A nanobody against organic hydroperoxide resistance protein

The target is the organic hydroperoxide resistance protein of Pseudomonadota, a bacterial enzyme that detoxifies organic peroxides.

Target sequence: MEILYTAHATASGGGREDGHSKTDDGKLDVKLSTPKEMGGSGGDGTNPEQLFATGYSACFLGAMRFAAGKAKVDLPKEATVSADVGFGKRDDGEGFGLKVILTASAPGIDAETLKDVMDRAHIVCPYSHATRGNIEVELRQA

Starting nanobody: DVQLQESGGGLVQAGGSLRLSCAASGSISKVYHSGWWRQAPGKEREFVAMIDNSGRTKLADSVKGRFTISIDSAENTLALQMNRLKPEDTAVYYCTAFKDGLYWGQGTQVTVSS

Here is the predicted structure of the unmutated complex.
């Protein structure tokens, strides 16, 4: 695979609690706090699950616009993708895993057409490719 | 599963000290992190302190400088040293451990009289 772009990020400090994560160019610079549901402080920092959810939803929306364009479907400017990223114990007992629900909203697009666009997006999206065969990713419509 | 048992609660006068201990059924030093929470009457359960498996600690702002969390690996216990206690610290204190999920003890009562 020929690499076209590389993002550079460093996490420091405590990691999930009193941690810090930033990109070399400063475009992302966030504090990390462990959610109360995981026994953490519940502070004002974000977490790896929120970062994954924001990345995946953005990537998937871009993939949907690309797939819609190729299929000559005119997605509205108001179209959105929401991601629910669950964190939990793996069934094999070897640590923790993720579960993803992607929910698309495209006012004015019928359900069958939106399903086709989402299915095509799920093929070309880099996050979908990275997760395929490893974690559960469910596609839904709003 | 991790089973947790708190001890060391009781009645103490304001300004006094108390040390809570939490015994674990598994190695407390091998969980991802462990901690203390508290619940005052009529209030939600609130975070007090945590310590991770590298020894890094986090304390709630309301207890910083007064409370200290530690692990005694030899005795396999989690401890909360509470100094300069205030009536506002009156609560049931719970220990926690995060391993393959979040586990809770039964709680121990701390009462701080004015």
């Amino acid at each position: 695979m020929e690499i076209l772009y590389t993002a550079h990020a460093t996490a420091s400090g405590g990691g999930r609690e009193d941690g810090h994560s930033k990109t070399d160019d400063g475009k992302l610079d966030v504090k990390l706090s462990t959610p109360k549901e995981m026994g953490g402080s519940g502070g004002d920092g974000t977490n790896p699950e929120q970062l994954f959810a924001t990345g995946y939803s953005a990537c998937f929306l871009g993939a949907m616009r690309f797939a819609a364009g190729k299929a000559k479907v005119d997605l509205p400017k108001e179209a959105t993708v929401s991601a629910d990223v669950g964190f939990g114990k793996r069934d094999d007992g070897e640590g923790f895993g993720l579960k993803v629900i992607l929910t698309a909203s495209a006012p004015g697009i019928d359900a069958e057409t939106l399903k086709d666009v989402m299915d095509r997006a799920h093929i070309v999206c880099p996050y979908s490719h990275a997760t395929r065969g490893n974690i559960e990713v469910e596609l839904r419509q709003a | 599963d991790v089973q947790l048992q708190e001890s060391g609660g009781g009645l103490v006068q304001a300004g006094g000290s108390l040390r809570l201990s939490c015994a674990a059924s598994g190695s407390i030093s091998k969980v991802y992190h462990s901690g203390w929470w508290r619940q005052a009457p009529g209030k939600e359960r609130e975070f007090v302190a945590m310590i991770d498996n590298s020894g890094r600690t986090k304390l709630a702002d309301s207890v910083k400088g007064r409370f200290t969390i530690s692990i005694d690996s030899a005795e396999n216990t989690l401890a909360l040293q509470m100094n300069r206690l205030k009536p506002e610290d009156t609560a049931v204190y719970y220990c926690t451990a995060f391993k393959d999920g979040l586990y809770w003890g039964q709680g121990t009562q701390v009462t701080v009289s004015s």

The site comprises two glycine-rich stretches, one bearing the acidic E17 and D18 and the other M38, together with strand residues including K89 and F96. Numbering runs sequentially along each chain and follows no antibody scheme. All structures and binding changes here are computed predictions, not measurements.

Trial 1. The starting nanobody, the first parent, receives H33->L, R56->S, K58->L and D100->M. On the target, these positions respectively hydrogen-bond to the M38 backbone, touch G13 and G14, and form salt bridges with D18 and K89. The variant is expected to be a much weaker binder. It has no reliable pose, plausibly because three polar links are removed together.

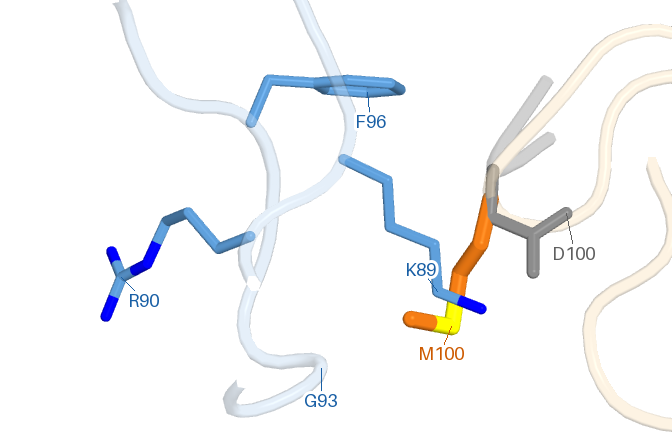
D100->M overlaid on the parent's pose near target K89 and F96, with the old side chain gray, the new orange and the target blue. In every panel, a dashed line is a polar contact in that particular model; the text follows the consensus of the predictions, so the two can differ.

Trial 2. M50->R and R56->Y alter CDR2 contacts with target E17, G13 and G14, while F98->W and D100->F alter CDR3 contacts with M38, F96 and K89. A far weaker binder is expected, and its placement is uncertain. Crowding in CDR3 or loss of the salt bridge could contribute.

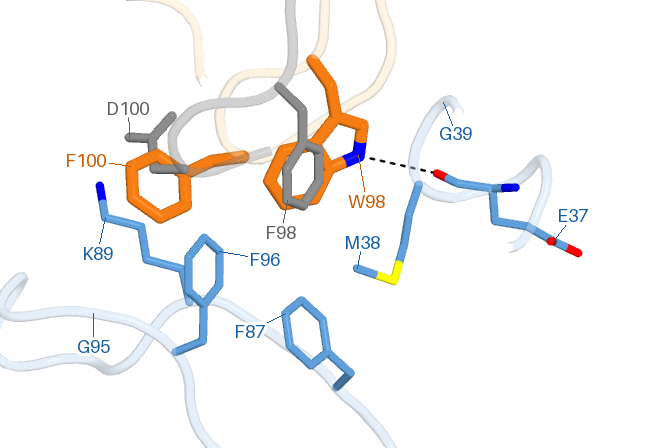
F98->W and D100->F near target M38, F87, K89 and F96.

Trial 3. The substitutions are K99->V, at a residue grazing target F96, and L102->E, at one resting against M38 and G39. The prediction is a much weaker binder without a dependable pose. Exchanging a nonpolar contact for a carboxylate may be costly, though neither substitution is tested alone.

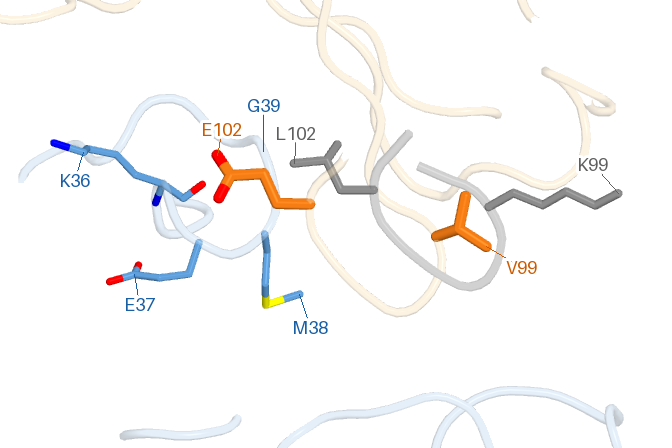
L102->E and K99->V with target K36, E37, M38 and G39.

Trial 4. D52->L, at a residue skimming target G14, joins F98->Y, D100->M and L102->F, whose parent side chains together cover target M38, G39, K89 and F96. This combination is expected to bind far more weakly. No trustworthy pose emerges to explain why, although methionine cannot keep the K89 salt bridge.

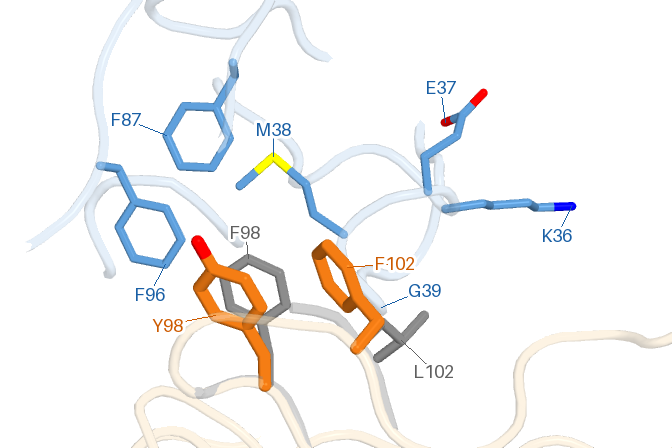
L102->F and F98->Y overlaid on the parent's pose near target M38, G39 and F96.

Trial 5. H33->N changes the residue bonded to the target's M38 backbone, while M50->N, D52->Y and R56->Y change residues that respectively touch E17, graze G14 and lie against G13 and G14. The variant is expected to be a stronger binder and becomes the parent. N33 keeps the backbone bond, and new hydrogen bonds run from N50 to the target's G39 backbone, Y52 to E17 and T34, and Y56 to D18. This network probably suits the acids and accessible backbone well enough to outweigh lost packing of binder W37 against G39 and L102 against M38.

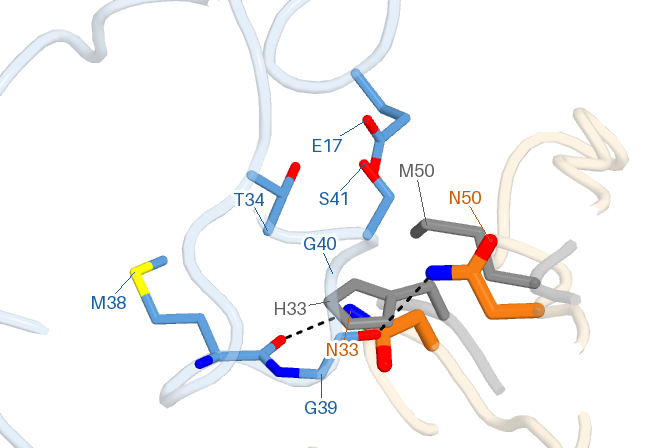
H33->N and M50->N near target E17, T34, M38 and G39.

Trial 6. N33->W, T96->F, F98->M and D100->G are made together. Binder T96 has no lasting contact, but N33 bonds to the target's M38 backbone, F98 nestles among M38, F87 and F96, and D100 pairs with K89. A much weaker binder is expected. With three contact residues altered and no settled pose, the cause cannot be assigned.

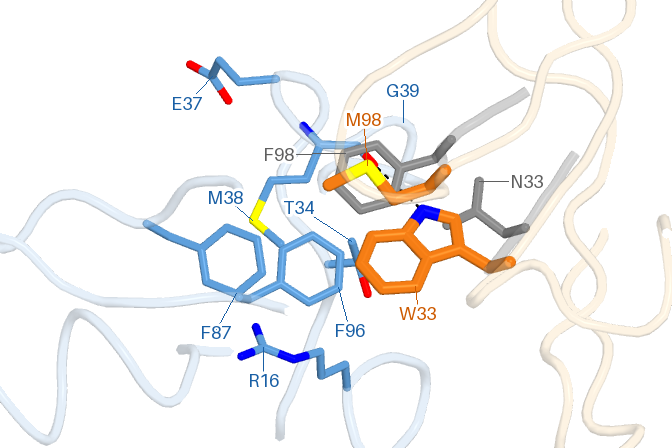
N33->W and F98->M near target T34, M38, F87 and F96.

Trial 7. Y32->W and N33->W change contacts with target F96, M38 and G39, S34->M changes a residue without a steady partner, and Y52->D replaces the ring bonded to E17 and T34. The expected result is a far weaker binder. W32 still meets F96 and W33 keeps the M38 backbone bond, but D52 only brushes G14. Losing the tyrosine's hydrogen bonds and placing an acid near E17 is a likely cause.

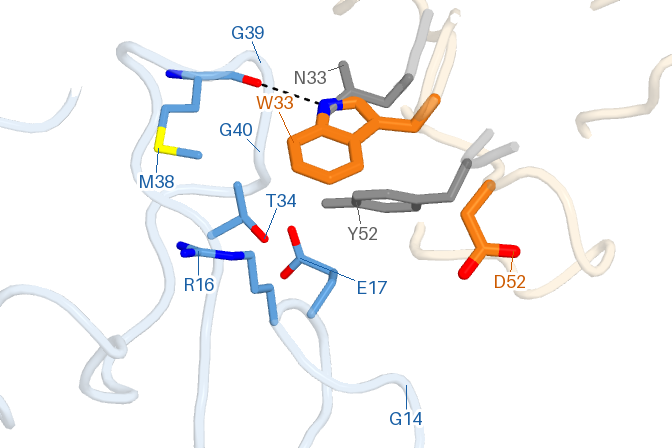
N33->W and Y52->D near target G14, E17, T34 and M38.

Trial 8. Y32->I and F98->H replace two rings that meet target F96, while Y56->L and K58->I replace the polar partners of target D18. The variant is expected to be a much weaker binder, and it cannot be placed reliably. Aliphatic side chains cannot bond to D18, which may explain part of the loss.

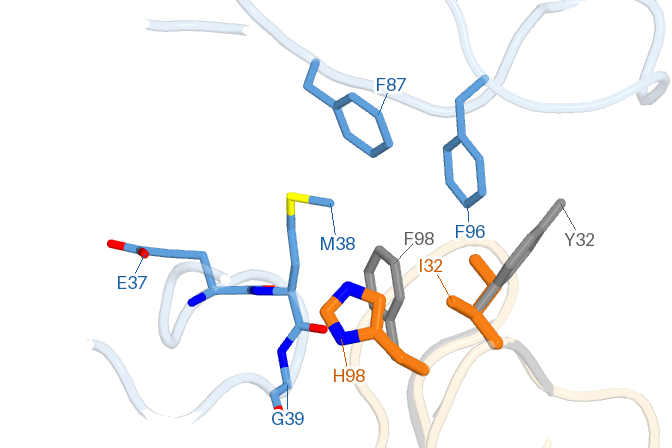
F98->H and Y32->I overlaid on the parent's pose near target M38, F87 and F96.

Trial 9. Y56->W changes a partner of target E17 and D18, and F98->G changes the residue against M38, F87 and F96. Predicted binding is far weaker. W56 still hydrogen-bonds to D18, but G98 makes no lasting contact and binder D100 loses its bridge to K89. The missing phenyl ring is the likelier cause, even though binder Y32 now reaches M38 and F87.

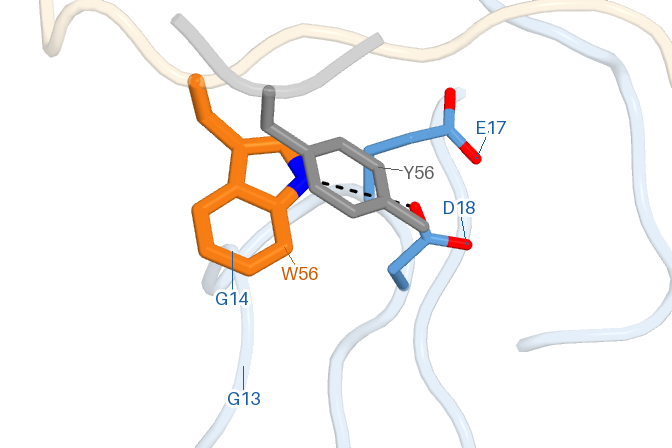
Y56->W near target G13, G14, E17 and D18.

Trial 10. Y52->N replaces the hydrogen-bond partner of target E17 and T34, and D100->Y the salt-bridge partner of K89. This pair is expected to make a much weaker binder. N52 loses steady contact, while Y100 lies against target K89, G95 and F96. The added packing apparently cannot repay the lost polar bonds.

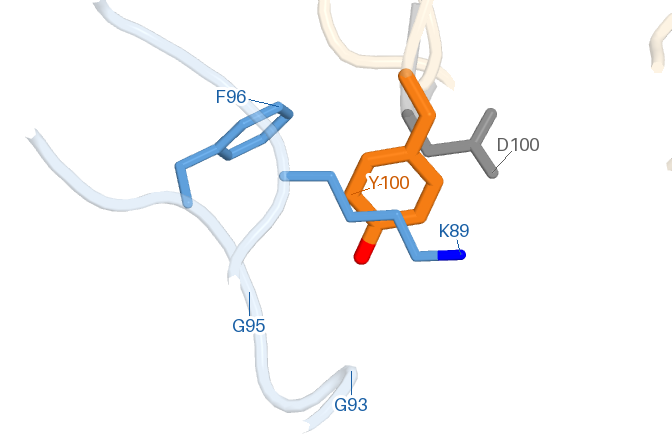
D100->Y near target K89, G93, G95 and F96.

Trial 11. Y32->A, F98->Y and L102->R alter residues that together cover target M38, G39, F87 and F96, and Y56->D alters a partner of E17 and D18. A far weaker binder is predicted, with no convincing pose. Repulsion between D56 and the target's acids is one possible reason.

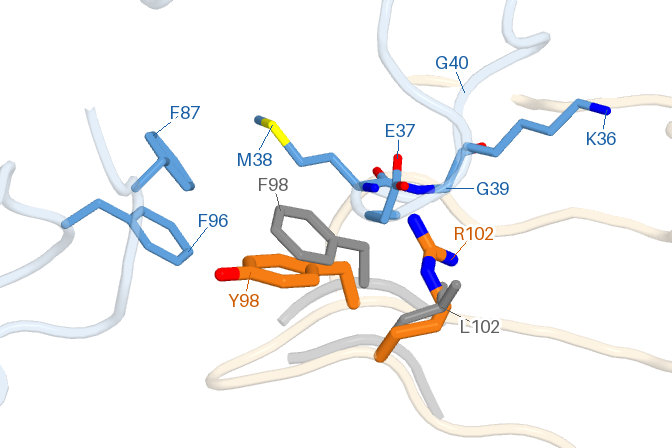
F98->Y and L102->R overlaid on the parent's pose near target M38, G39, F87 and F96.

Trial 12. Y32->W replaces the ring touching target F96, and Y56->H the ring lying against E17 and bonded to D18. A stronger binder is expected, and both substitutions pass into the new parent. W32 settles against target R16, T34 and M38, while H56 keeps the D18 bond and adds one to the E17 backbone. The broader indole and the imidazole's two nitrogens may both contribute.

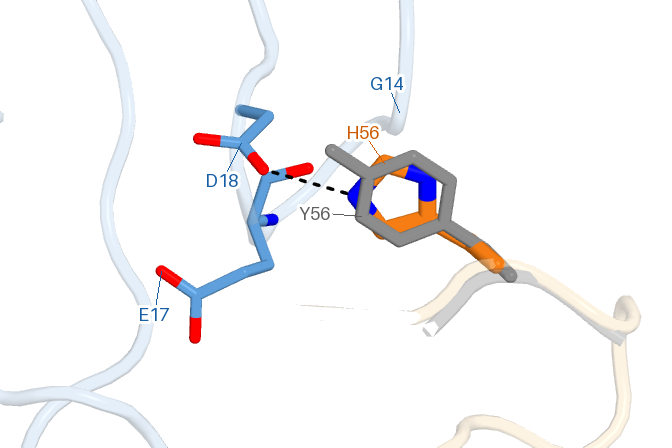
Y56->H near target G14, E17 and D18.

Trial 13. W32->N, F98->K and L102->K replace side chains gathered around target M38 and G39, and H56->Q replaces the ring bonded to E17 and D18. The variant is expected to be a much weaker binder. Its pose is unresolved, but lysine at 98 would probably suit the nonpolar M38 and F96 poorly.

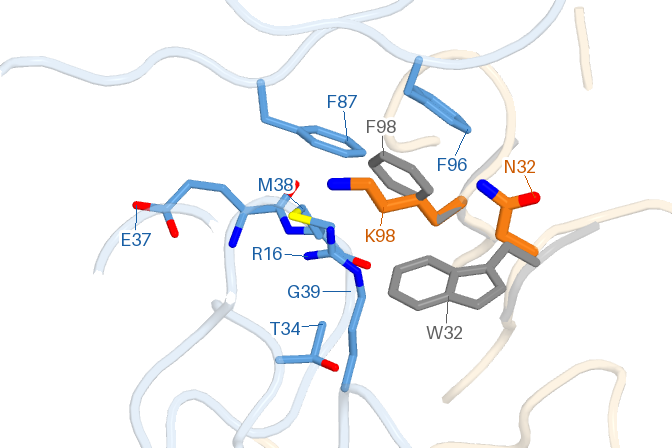
W32->N and F98->K overlaid on the parent's pose near target R16, T34, M38 and F96.

Trial 14. K58->V changes the lysine that bridges to target D18 and touches E17 and S41, and K99->Y changes one that grazes F96. The expectation is a far weaker binder. V58 retains only the E17 contact and Y99 stays marginal, which points to the lost salt bridge.

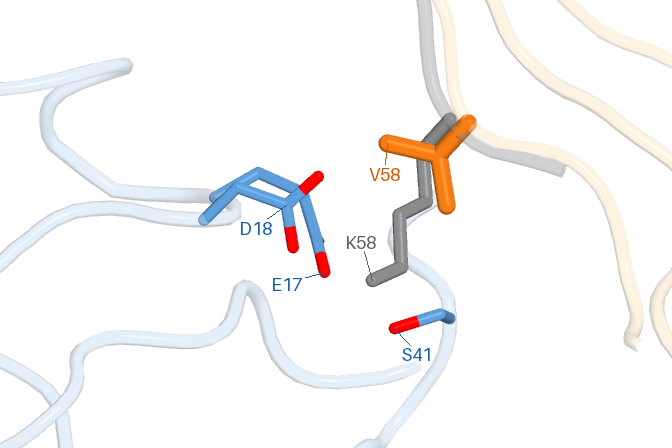
K58->V near target E17, D18 and S41.

Trial 15. N33->Y alters the residue bonded to the target's M38 backbone and touching G39, and D100->Q alters the partner of K89. This variant is expected to be a weaker binder. Y33 keeps the backbone bond, Q100 touches K89 without a salt bridge, and binder W32 trades R16, T34 and M38 for F96. Either the lost charge pair or this rearrangement could be responsible.

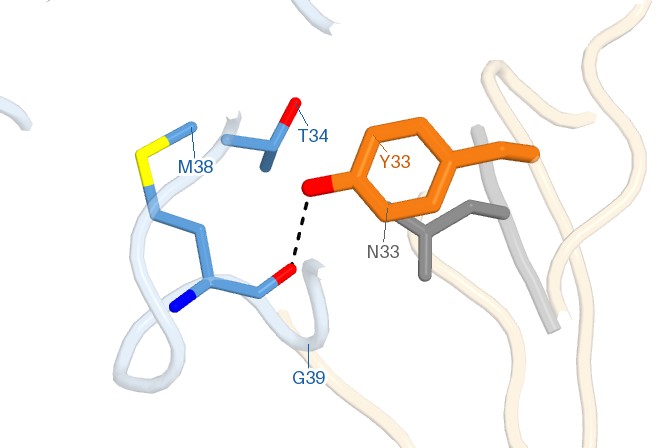
N33->Y near target T34, M38 and G39.

Trial 16. K58->N replaces the residue meeting target E17, D18 and S41, and F98->L the ring against M38 and F96. A much weaker binder is expected. L98 keeps both partners, but N58 touches only E17, and binder W32 again shifts to F96. As in trial 14, loss of the D18 salt bridge is a likely factor.

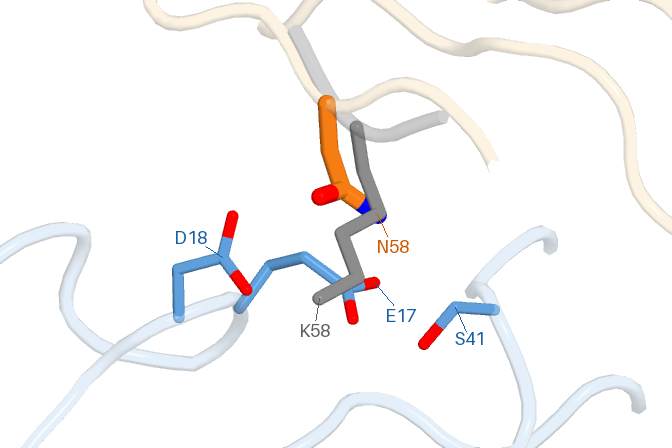
K58->N near target E17, D18 and S41.

The best design overall comes from trial 12 and carries Y32->W, H33->N, M50->N, D52->Y and R56->H. It is expected to be a far stronger binder than the starting nanobody, although its interface is modelled with only moderate confidence.

Final nanobody: DVQLQESGGGLVQAGGSLRLSCAASGSISKVWNSGWWRQAPGKEREFVANIYNSGHTKLADSVKGRFTISIDSAENTLALQMNRLKPEDTAVYYCTAFKDGLYWGQGTQVTVSS

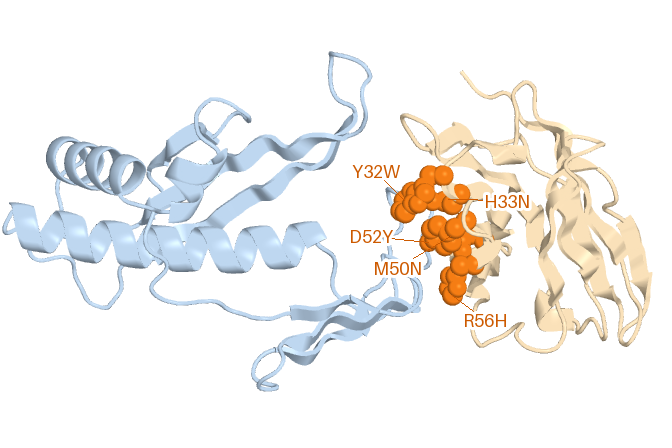
The final complex, with the target pale blue, the binder pale orange and side chains that differ from the start as orange spheres.

The predictions favor a binder that meets the target's acids and loop backbone with hydrogen-bond donors. Compact amides at binder positions 33 and 50 reach the backbone of M38 and G39, Y52 bonds to E17 and T34, and H56 engages E17 and D18. Two salt bridges accompany this network, from binder K58 to target D18 and from binder D100 to target K89. Elsewhere the preference is for aromatic or nonpolar side chains: binder F98 against M38 and F96, W32 against R16, T34 and M38, and L102 with framework W37 and F47 along the loop from K36 to S41.

The predictions disfavor variants that neutralize 58 or 100, shorten Y52, put large rings at 33, replace F98 or add a charge at 102. Because every trial combines substitutions, each of these preferences is an inference. Taken together, they favor adding polar bonds while preserving the charge pairs and the nonpolar packing around target M38.